# Designing an antibody Fv against the sorting nexin-8 PX domain

A tyrosine stands out from a β-strand in the PX domain of human sorting nexin-8, on a face it shares with glutamates, serines and lysines. This face was the target for an antibody Fv. Because the structures were modeled, every effect on binding should be read as a prediction, not a measurement.

Target sequence: ARDTVQVELIPEKKGLFLKHVEYEVSSQRFKSSVYRRYNDFVVFQEMLLHKFPYRMVPALPPKRMLGADREFIEARRRALKRFVNLVARHPLFSEDVVLKLFLSFSGSD

Starting Fv: VH: QVQLVQSGAEVKKPGSSVKVSCKASGYTFTDYYISWVRQAPGQGLEWIGGIRPGYGTANYNAKFQGRVTITVDKSTTTAYMELSSLRSEDTAVYFCARGNPFTNRKSMAVWGQGTTVTVSS VL: DIQMTQSPSSLSASVGDRVTITCKASQSIYFLLAWYQQKPGKAPKFLIYAADRRASGVPDRFSGSGSGTDFTLTISSLQPEDFATYFCQQGKGATATFGQGTKLEIK

The two are predicted to dock like this:
């Protein structure tokens, strides 16, 4: 089934640092909303790469980016949104339990 | 079995502080968002703030920023909300509530019984 | 901040009526909306989550719909125990906001 996944920046009060930035990731298909950090996407991609070594897993935006804090955080948000939607719309990855857990599970990893 | 049991009613003078407790049981405390909501007599529901106990990070309604502190004690599975510089407008019933386990975490699936806080001279 | 506006503020209806309560968000909240029922002197009761999913134990006569900014709670055949105040609540991002409430009274 096709999904539409939203990725929204969670505003921080002040002293916004890249490693503390959180995103609200909302899946229409699973009717779920979870909080994720950039490193959670890295772990998720690594799980897909290990599970599907011969498939084209979409790339993530770089771990570090140059530029204004506000501007590159927004660019990263857009790239993370594109990444998760490519995975969620892929005929093979979309049916894998790893995706369902990434979009739905909020317990400790 | 999931329960949120709140501390008892409080009568306070203007300018003082109140700290309401919310003892959670029947679930894994660190996995679910806890919100605080108040309701003044005859009025609607007002979200004060919430906390993710596993991370310890609280978020607040801007209206209360600077006067409210939300904390948790993981060892006693208890959440706390402290409101300072009390005014008569803070007279309300204060509720704690826990999120839904499978959807938007801030959906308030389980509610405490409420704690009446009265601020009068 | 996201504002939630409910309509109507109050309404009177009879047992057996179909009633509709609406909730509008000041910006898109996707499906991140919940509905609550509250009777005087009681804590709110969880009714609908994710815009259109009934909470456990909620009768089939309650249904939710909508996405984006416009949401509706419908009670298909009003029962005596349904006379209460209803609140919508958005849960997008780091904060939450309630609508002002809709008081449903017996006619």
């Amino acid at each position: 089934a096709r999904d539409t996944v939203q990725v929204e920046l969670i505003p921080e009060k002040k002293g916004l640092f890249l490693k503390h930035v959180e995103y609200e990731v909302s899946s229409q298909r699973f009717k779920s909303s979870v909080y994720r950090r950039y490193n959670d996407f890295v772990v998720f991609q690594e799980m897909l790469l290990h599970k599907f070594p011969y498939r084209m897993v979409p790339a993530l935006p770089p771990k570090r980016m140059l530029g204004a804090d506000r501007e590159f955080i927004e660019a990263r948000r857009r790239a993370l949104k594109r990444f998760v939607n490519l995975v969620a719309r892929h005929p093979l990855f979309s049916e894998d339990v790893v995706l369902k857990l990434f979009l739905s599970f909020s317990g400790s990893d | 079995q999931v329960q949120l049991v709140q501390s008892g009613a409080e009568v306070k003078k203007p300018g003082s502080s109140v700290k309401v407790s919310c003892k959670a049981s029947g679930y894994t405390f660190t996995d679910y968002y806890i919100s605080w909501v108040r309701q003044a007599p005859g009025q609607g529901l007002e979200w004060i703030g919430g906390i993710r106990p596993g991370y310890g990070t609280a978020n607040y309604n801007a209206k209360f920023q600077g006067r409210v502190t939300i904390t948790v004690d993981k060892s006693t599975t208890t959440a706390y909300m402290e409101l300072s510089s009390l005014r008569s407008e803070d007279t309300a019933v204060y509720f704690c509530a826990r999120g839904n386990p499978f959807t938007n975490r801030k959906s308030m699936a389980v509610w405490g019984q409420g704690t009446t806080v009265t601020v009068s001279s | 901040d996201i504002q939630m506006t409910q309509s109507p503020s109050s309404l009177s209806a009879s047992v057996g009526d179909r009633v509709t309560i609406t909730c509008k968000a000041s910006q898109s909240i996707y499906f991140l909306l919940a509905w609550y029922q509250q009777k005087p002197g009681k804590a709110p009761k969880f009714l609908i989550y994710a815009a259109d999913r009934r909470a456990s134990g909620v009768p089939d006569r309650f249904s939710g719909s909508g996405s984006g900014t416009d949401f509706t709670l419908t009670i298909s055949s009003l029962q005596p125990e349904d006379f209460a105040t209803y609140f919508c609540q958005q849960g997008k991002g780091a904060t939450a906001t309630f609508g002002q409430g809709t008081k449903l009274e017996i006619k």

Binder residues carry VH or VL, and unlabeled residues belong to the target. Numbering runs sequentially along each chain and follows no antibody scheme.

At the start, that tyrosine, Tyr35, lay against VH Arg52 and hydrogen-bonded to VH Lys106 and the backbone of VL Gly93. Salt bridges joined VH Arg52 to Glu22 and VL Asp52 to Lys31.

## Round 1: VL Phe31→Tyr

VL Phe31→Tyr, compared with the starting design, was predicted to reduce affinity sharply. In CDR-L1, the phenylalanine had rested against Ser26, Ser27, Gln28, Lys31 and Ser32. The tyrosine variant gave no reliable bound structure, so its contacts were unknown. The added hydroxyl may have lacked room or a partner. The starting design remained the current lead.

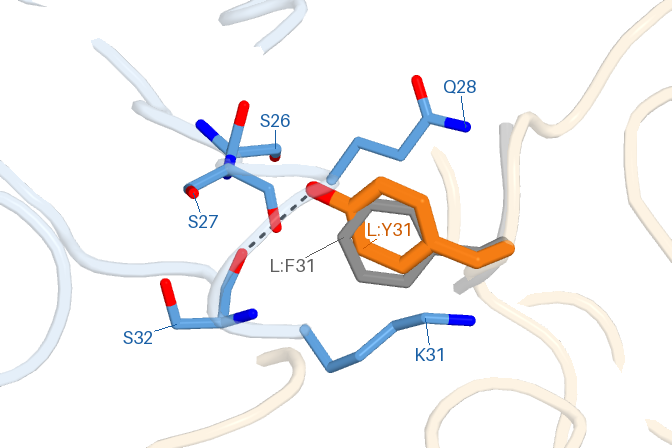
VL Phe31→Tyr beside Ser26, Gln28 and Lys31, with the old side chain gray, the new one orange and target residues blue. The close-ups each come from a single predicted structure, whose polar contacts are dashed; the description keeps to bonds found in a majority of the models.

## Round 2: VH Tyr55→Gln / VH Phe102→Tyr / VH Arg105→Pro

Together, these substitutions pushed predicted binding slightly upward. In CDR-H3, VH Tyr102 settled against Ser104 and Phe105, whereas the phenylalanine had only grazed Lys31 and Ser32. VH Pro105 exchanged the arginine's contact with Ser106 for Ser33 and Tyr35. VH Gln55 in CDR-H2 stayed peripheral, and VH Asp31 gained contact with Gly107.

Proline restricts the backbone and may have steadied the loop, but no substitution could be credited alone. All three were carried forward.

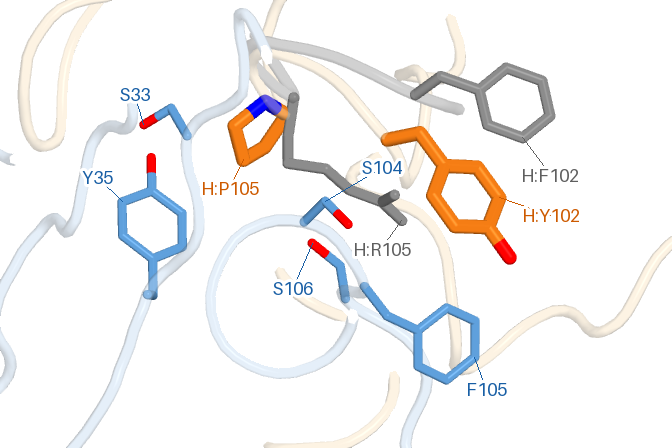
VH Phe102→Tyr / VH Arg105→Pro with Ser33, Tyr35, Ser104, Phe105 and Ser106.

## Round 3: VL Gly93→Tyr

Modeling estimated that VL Gly93→Tyr greatly diminished binding. This CDR-L3 position kept its backbone hydrogen bonds to Glu24 and Tyr35, and the ring reached Glu8 and Pro11. However, VH Tyr102 lost Phe105 and VH Pro105 lost Tyr35, while other VH contacts formed. Making room for the ring plausibly shifted the whole Fv. Glycine was retained.

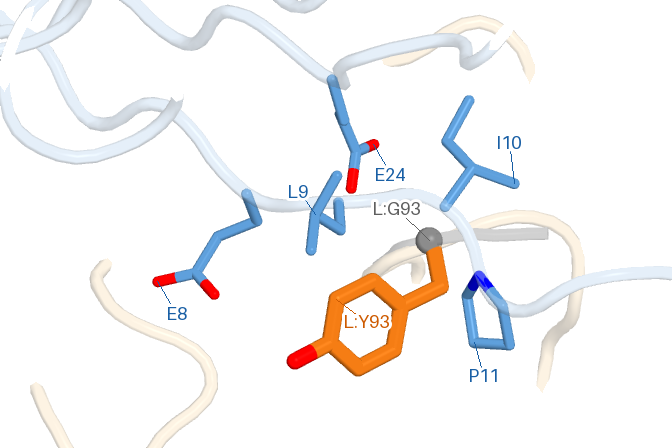
VL Gly93→Tyr with Glu8, Pro11 and Glu24.

## Round 4: VL Thr95→Arg

After VL Thr95→Arg, the binder showed a slight loss in predicted affinity. Neither residue at this CDR-L3 position engaged the target steadily, so the effect was probably indirect. VL Gly93 lost its hydrogen bond to Tyr35, and VH Arg52 approached the like-charged Arg37, perhaps outweighing new hydrogen bonds from VH Gln55. The substitution was dropped.

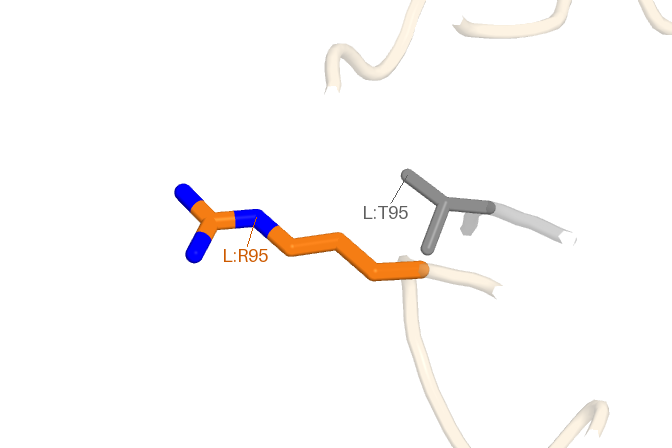
VL Thr95→Arg, with no target residue near enough to draw.

## Round 5: VL Gly93→His

Following VL Gly93→His, computed affinity decreased relative to the current lead. Histidine preserved the backbone hydrogen bonds, added one to Glu8 and touched Pro11. Among shifts elsewhere, VH Pro105 left Ser33 and VL Phe31 left Ser26. As with tyrosine, a side chain here seemed to gain local contacts at the expense of the wider fit. Glycine stayed.

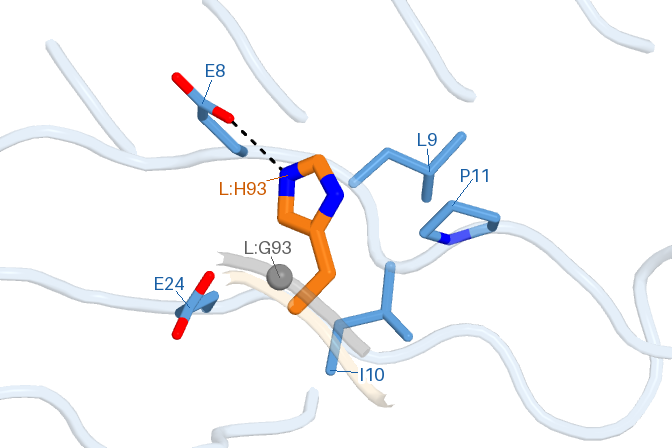
VL Gly93→His with Glu8, Pro11 and Glu24.

## Round 6: VH Asp31→Arg

Applied to the current lead, VH Asp31→Arg was roughly binding-neutral in the model. This CDR-H1 position stayed against Gly107 and traded a hydrogen bond to the Ser108 backbone for a salt bridge with Asp109. Exposed charges are already well hydrated, which may explain why pairing them gained little. Aspartate was kept.

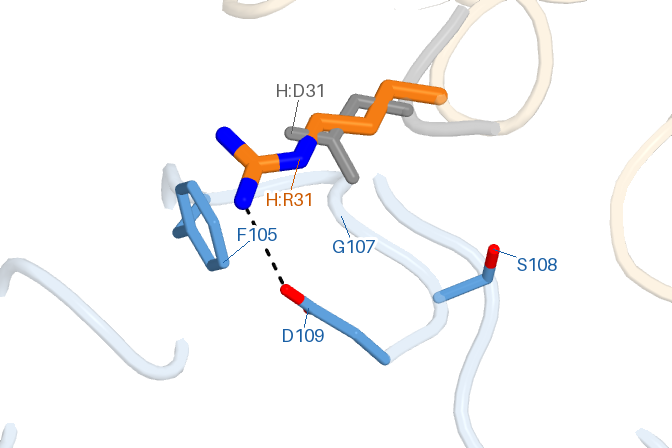
VH Asp31→Arg with Gly107, Ser108 and Asp109.

## Round 7: VL Ala94→Tyr

VL Ala94→Tyr, compared with the current lead, was predicted to enhance affinity. The CDR-L3 alanine had scarcely reached Ile10 and Tyr35. Tyrosine lay against both, extended to Glu12 and Glu22, and hydrogen-bonded to Glu22. Nearby, VL Lys92 formed a salt bridge with Glu8.

The ring probably filled unused space over the nonpolar surfaces of Ile10 and Tyr35 while offering its hydroxyl to a carboxylate. This variant became the current lead.

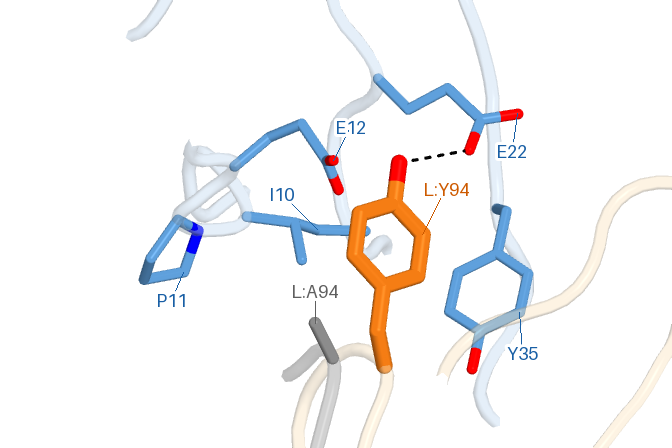
VL Ala94→Tyr with Ile10, Glu12, Glu22 and Tyr35.

## Round 8: VH Thr103→Tyr / VL Tyr30→Asn / VL Tyr94→Ala

This combination pushed predicted binding downward. VH Tyr103 in CDR-H3 kept the backbone pairing with Ser33 and added contacts with Ser32 and Ser104. VL Asn30 in CDR-L1 gave up Gln6 and Glu8 for a hydrogen bond to Gln28. VL Ala94 lost the ring's contacts, and VH Arg52 separated from Glu22 and Tyr35.

Reversing round 7 was a likely contributor, though the effects could not be separated. The set was discarded.

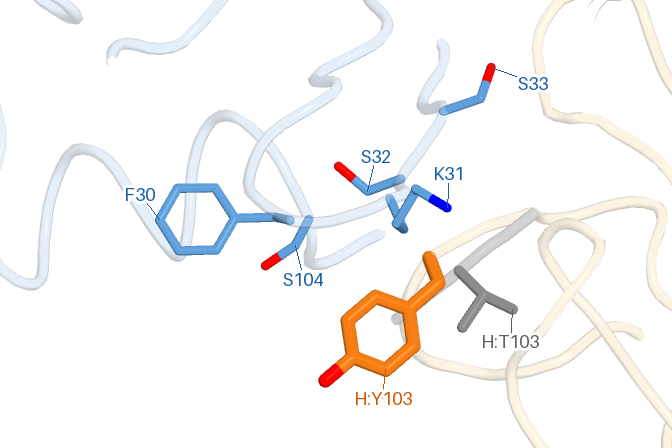
VH Thr103→Tyr with Ser32, Ser33 and Ser104.

## Round 9: VL Tyr94→Gly

The model estimated that VL Tyr94→Gly diminished binding. Glycine only brushed Ile10, giving up Glu12, Glu22 and Tyr35, and CDR-H3 lost its backbone hydrogen bonds with Ser33 and Ser106. As a single substitution, this supported the inference that the tyrosine side chain helped anchor the Fv. Tyrosine stayed.

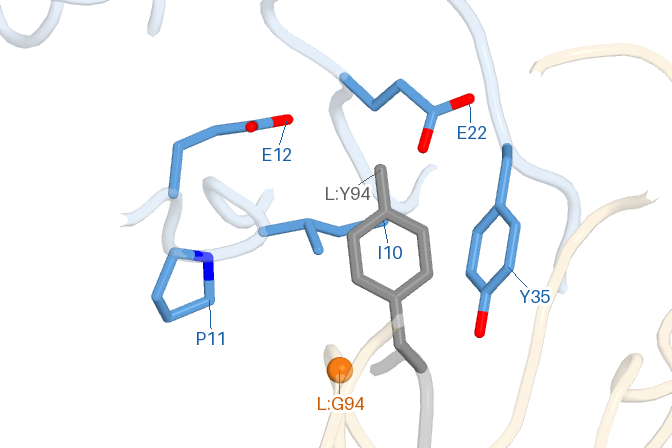
VL Tyr94→Gly with Ile10, Glu22 and Tyr35.

## Round 10: VL Phe31→Ser

After VL Phe31→Ser, the binder showed approximate parity with the current lead in predicted affinity. Serine contacted only Lys31, but VL Tyr30 picked up Ser26 and VL Leu32 picked up Ser32. Neighbors apparently compensated for the missing ring. Taken with round 1, this suggested that the position tolerated shrinking better than growing. Phenylalanine was retained.

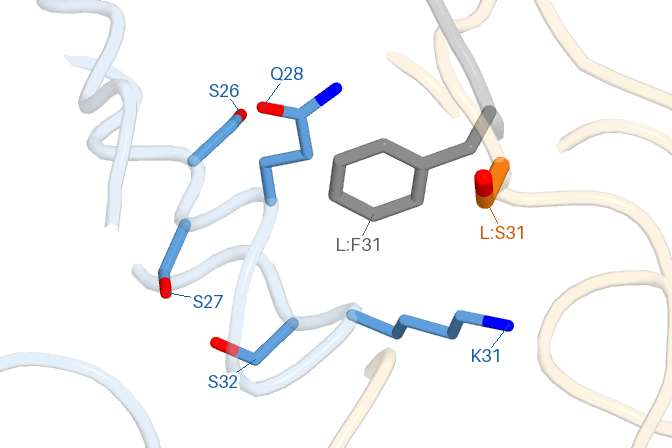
VL Phe31→Ser with Ser26, Lys31 and Ser32.

## Round 11: VH Asn104→Phe

Following VH Asn104→Phe, computed affinity was essentially maintained. Both side chains at this CDR-H3 position merely skimmed Ser33, and the shifts elsewhere were small. A hydrophobic ring generally pays off when it is buried, and this one seemed to find little target surface to cover. The current lead stood.

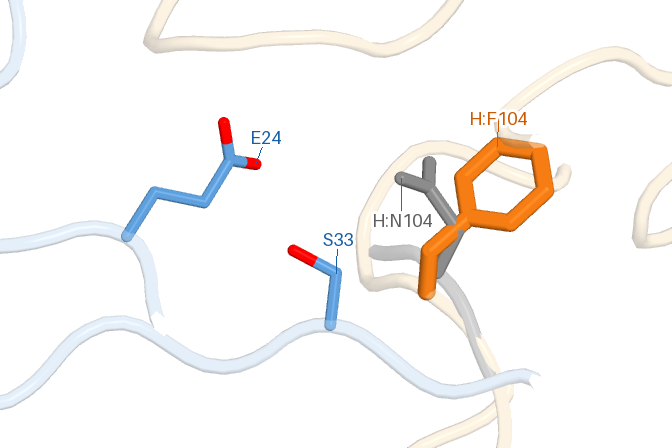
VH Asn104→Phe with Glu24 and Ser33.

## Round 12: VH Thr30→His / VH Asn104→Leu / VL Asp52→Tyr

Applied to the current lead, these substitutions disfavored modeled binding. VH His30 in CDR-H1 made firmer contact with Ser108, while VH Leu104 stayed marginal. In CDR-L2, VL Tyr52 lay against Lys31 but could not replace the aspartate's salt bridge, and the VL Ala50 backbone lost its hydrogen bond to that lysine.

Depriving Lys31 of polar partners was a plausible cause, though it was not tested alone. None of the three was kept.

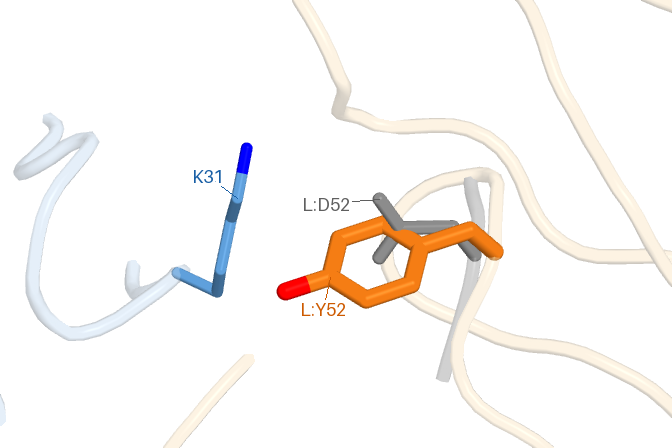
VL Asp52→Tyr with Lys31.

## Round 13: VH Gly56→Asp / VH Lys106→Leu / VL Tyr94→Ala

This set, compared with the current lead, was predicted to reduce affinity. VH Asp56 in CDR-H2, like the glycine, made no lasting contact. VH Leu106 in CDR-H3 could not supply the lysine's hydrogen bond to Tyr35. VL Ala94 still touched Ile10 and Tyr35 but lost Glu12 and Glu22, and VH Arg52 again disengaged from Glu22 and Tyr35.

The network around Tyr35 appeared weakened from several sides, so the blame could not be apportioned. The set was dropped.

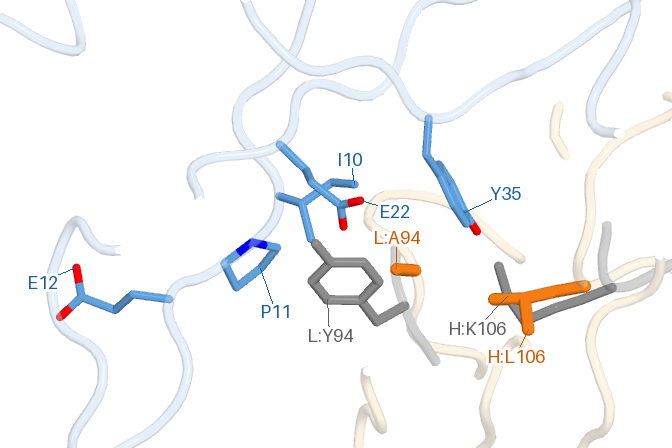
VL Tyr94→Ala / VH Lys106→Leu with Ile10, Glu22 and Tyr35.

## Round 14: VH Tyr102→Asn / VH Thr103→Gln / VL Gly93→Arg

Overall, these substitutions pushed computed binding downward. VH Asn102 kept Phe105 and added hydrogen bonding to Ser106, and VH Gln103 preserved the backbone pairing with Ser33. VL Arg93 formed a salt bridge with Glu8 but lacked the glycine's backbone hydrogen bond to Tyr35.

The result matched the earlier replacements of VL Gly93, although the VH substitutions may also have contributed. The current lead was unchanged.

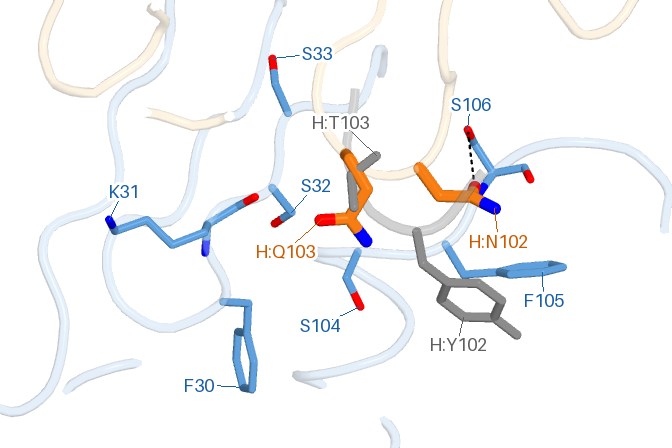
VH Tyr102→Asn / VH Thr103→Gln with Ser33, Phe105 and Ser106.

## Round 15: VL Tyr30→Asn

Modeling estimated that VL Tyr30→Asn slightly boosted binding. The tyrosine had lain against Gln6 and Glu8 and hydrogen-bonded to the latter, whereas asparagine hardly reached Glu8. VL Tyr94 also lost Glu12, so the contacts did not explain the gain. The result did make this substitution an unlikely cause of the loss in round 8. It was carried forward.

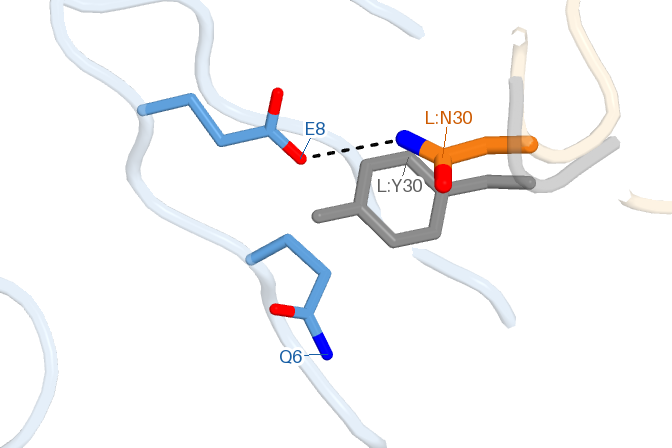
VL Tyr30→Asn with Gln6 and Glu8.

## Round 16: VL Asn30→Lys

After VL Asn30→Lys, predicted affinity was about level with the current lead. Lysine formed a salt bridge with Glu8 and a hydrogen bond to Ser26, but VL Lys92 lost its own bridge to Glu8. The glutamate seemed simply to have changed partners. Asparagine stayed.

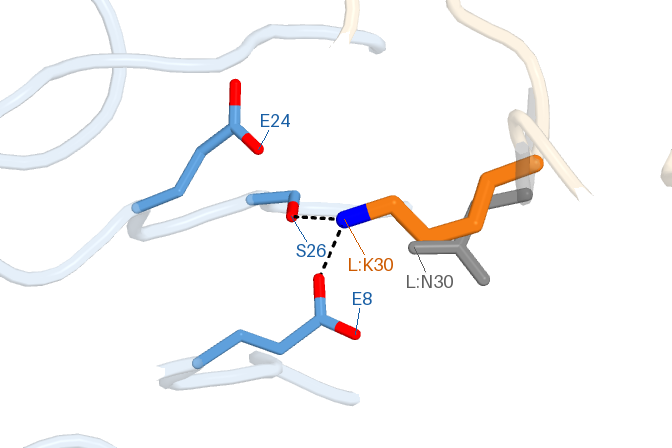
VL Asn30→Lys with Glu8, Glu24 and Ser26.

## Round 17: VH Arg52→Met

Following VH Arg52→Met, computed affinity decreased steeply. The CDR-H2 arginine had paired with Glu22 while leaning on Tyr35. Methionine, long but uncharged, did neither and contacted Ser106 instead, and VL Tyr94 also lost Tyr35. The arginine probably both matched the target's charge and organized this cluster. It was retained.

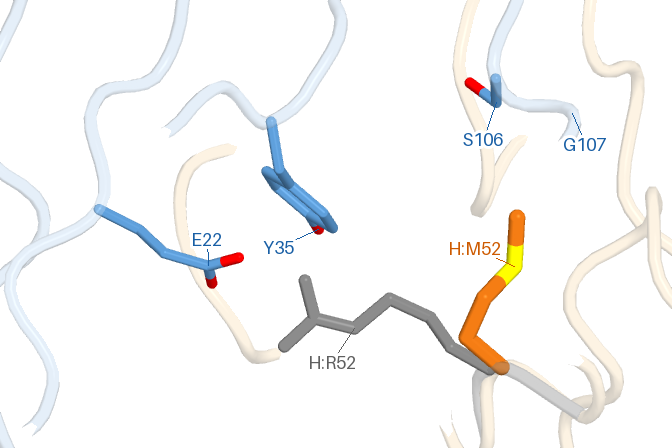
VH Arg52→Met with Glu22, Tyr35 and Ser106.

## The resulting design

The best design overall came from round 15 and carried VH Tyr55→Gln / VH Phe102→Tyr / VH Arg105→Pro / VL Tyr30→Asn / VL Ala94→Tyr. It was predicted to bind far better than the start, with moderate confidence in its modeled interface.

Final Fv: VH: QVQLVQSGAEVKKPGSSVKVSCKASGYTFTDYYISWVRQAPGQGLEWIGGIRPGQGTANYNAKFQGRVTITVDKSTTTAYMELSSLRSEDTAVYFCARGNPYTNPKSMAVWGQGTTVTVSS VL: DIQMTQSPSSLSASVGDRVTITCKASQSINFLLAWYQQKPGKAPKFLIYAADRRASGVPDRFSGSGSGTDFTLTISSLQPEDFATYFCQQGKGYTATFGQGTKLEIK

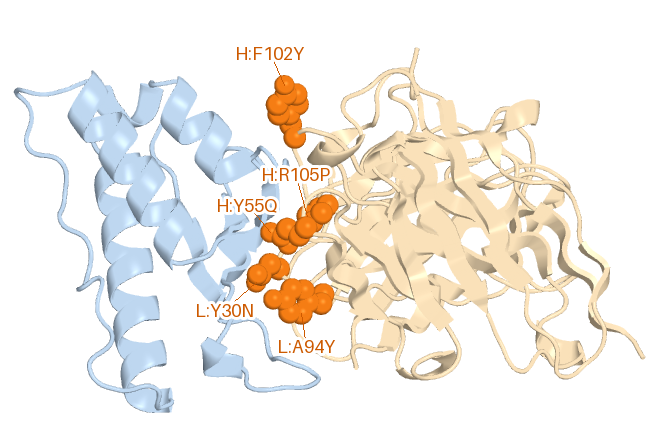
The whole final complex, with the target pale blue, the binder pale orange and side chains that differ from the start as orange spheres.

## What this target wants from a binder

The predictions favored an interface built around Tyr35 and Glu22. The clearest preferences were a positively charged arginine at VH 52, a tyrosine at VL 94 that covered Ile10 and hydrogen-bonded to Glu22, and a glycine at VL 93 whose backbone met Glu24 and Tyr35.

Support was weaker, coming only from combined substitutions, for an acidic residue at VL 52 facing Lys31, a hydrogen-bond donor at VH 106 and proline at VH 105 beside Tyr35, and tyrosine at VH 102 against Phe105. VL 31 accepted phenylalanine or serine, and VL 30 did about equally well with asparagine or lysine.

The predictions argued against bulky side chains at VL 93, very small ones at VL 94, tyrosine at VL 31 and methionine at VH 52. New salt bridges to Glu8 or Asp109 did not by themselves improve predicted binding, so an added contact had to be weighed against whatever it displaced.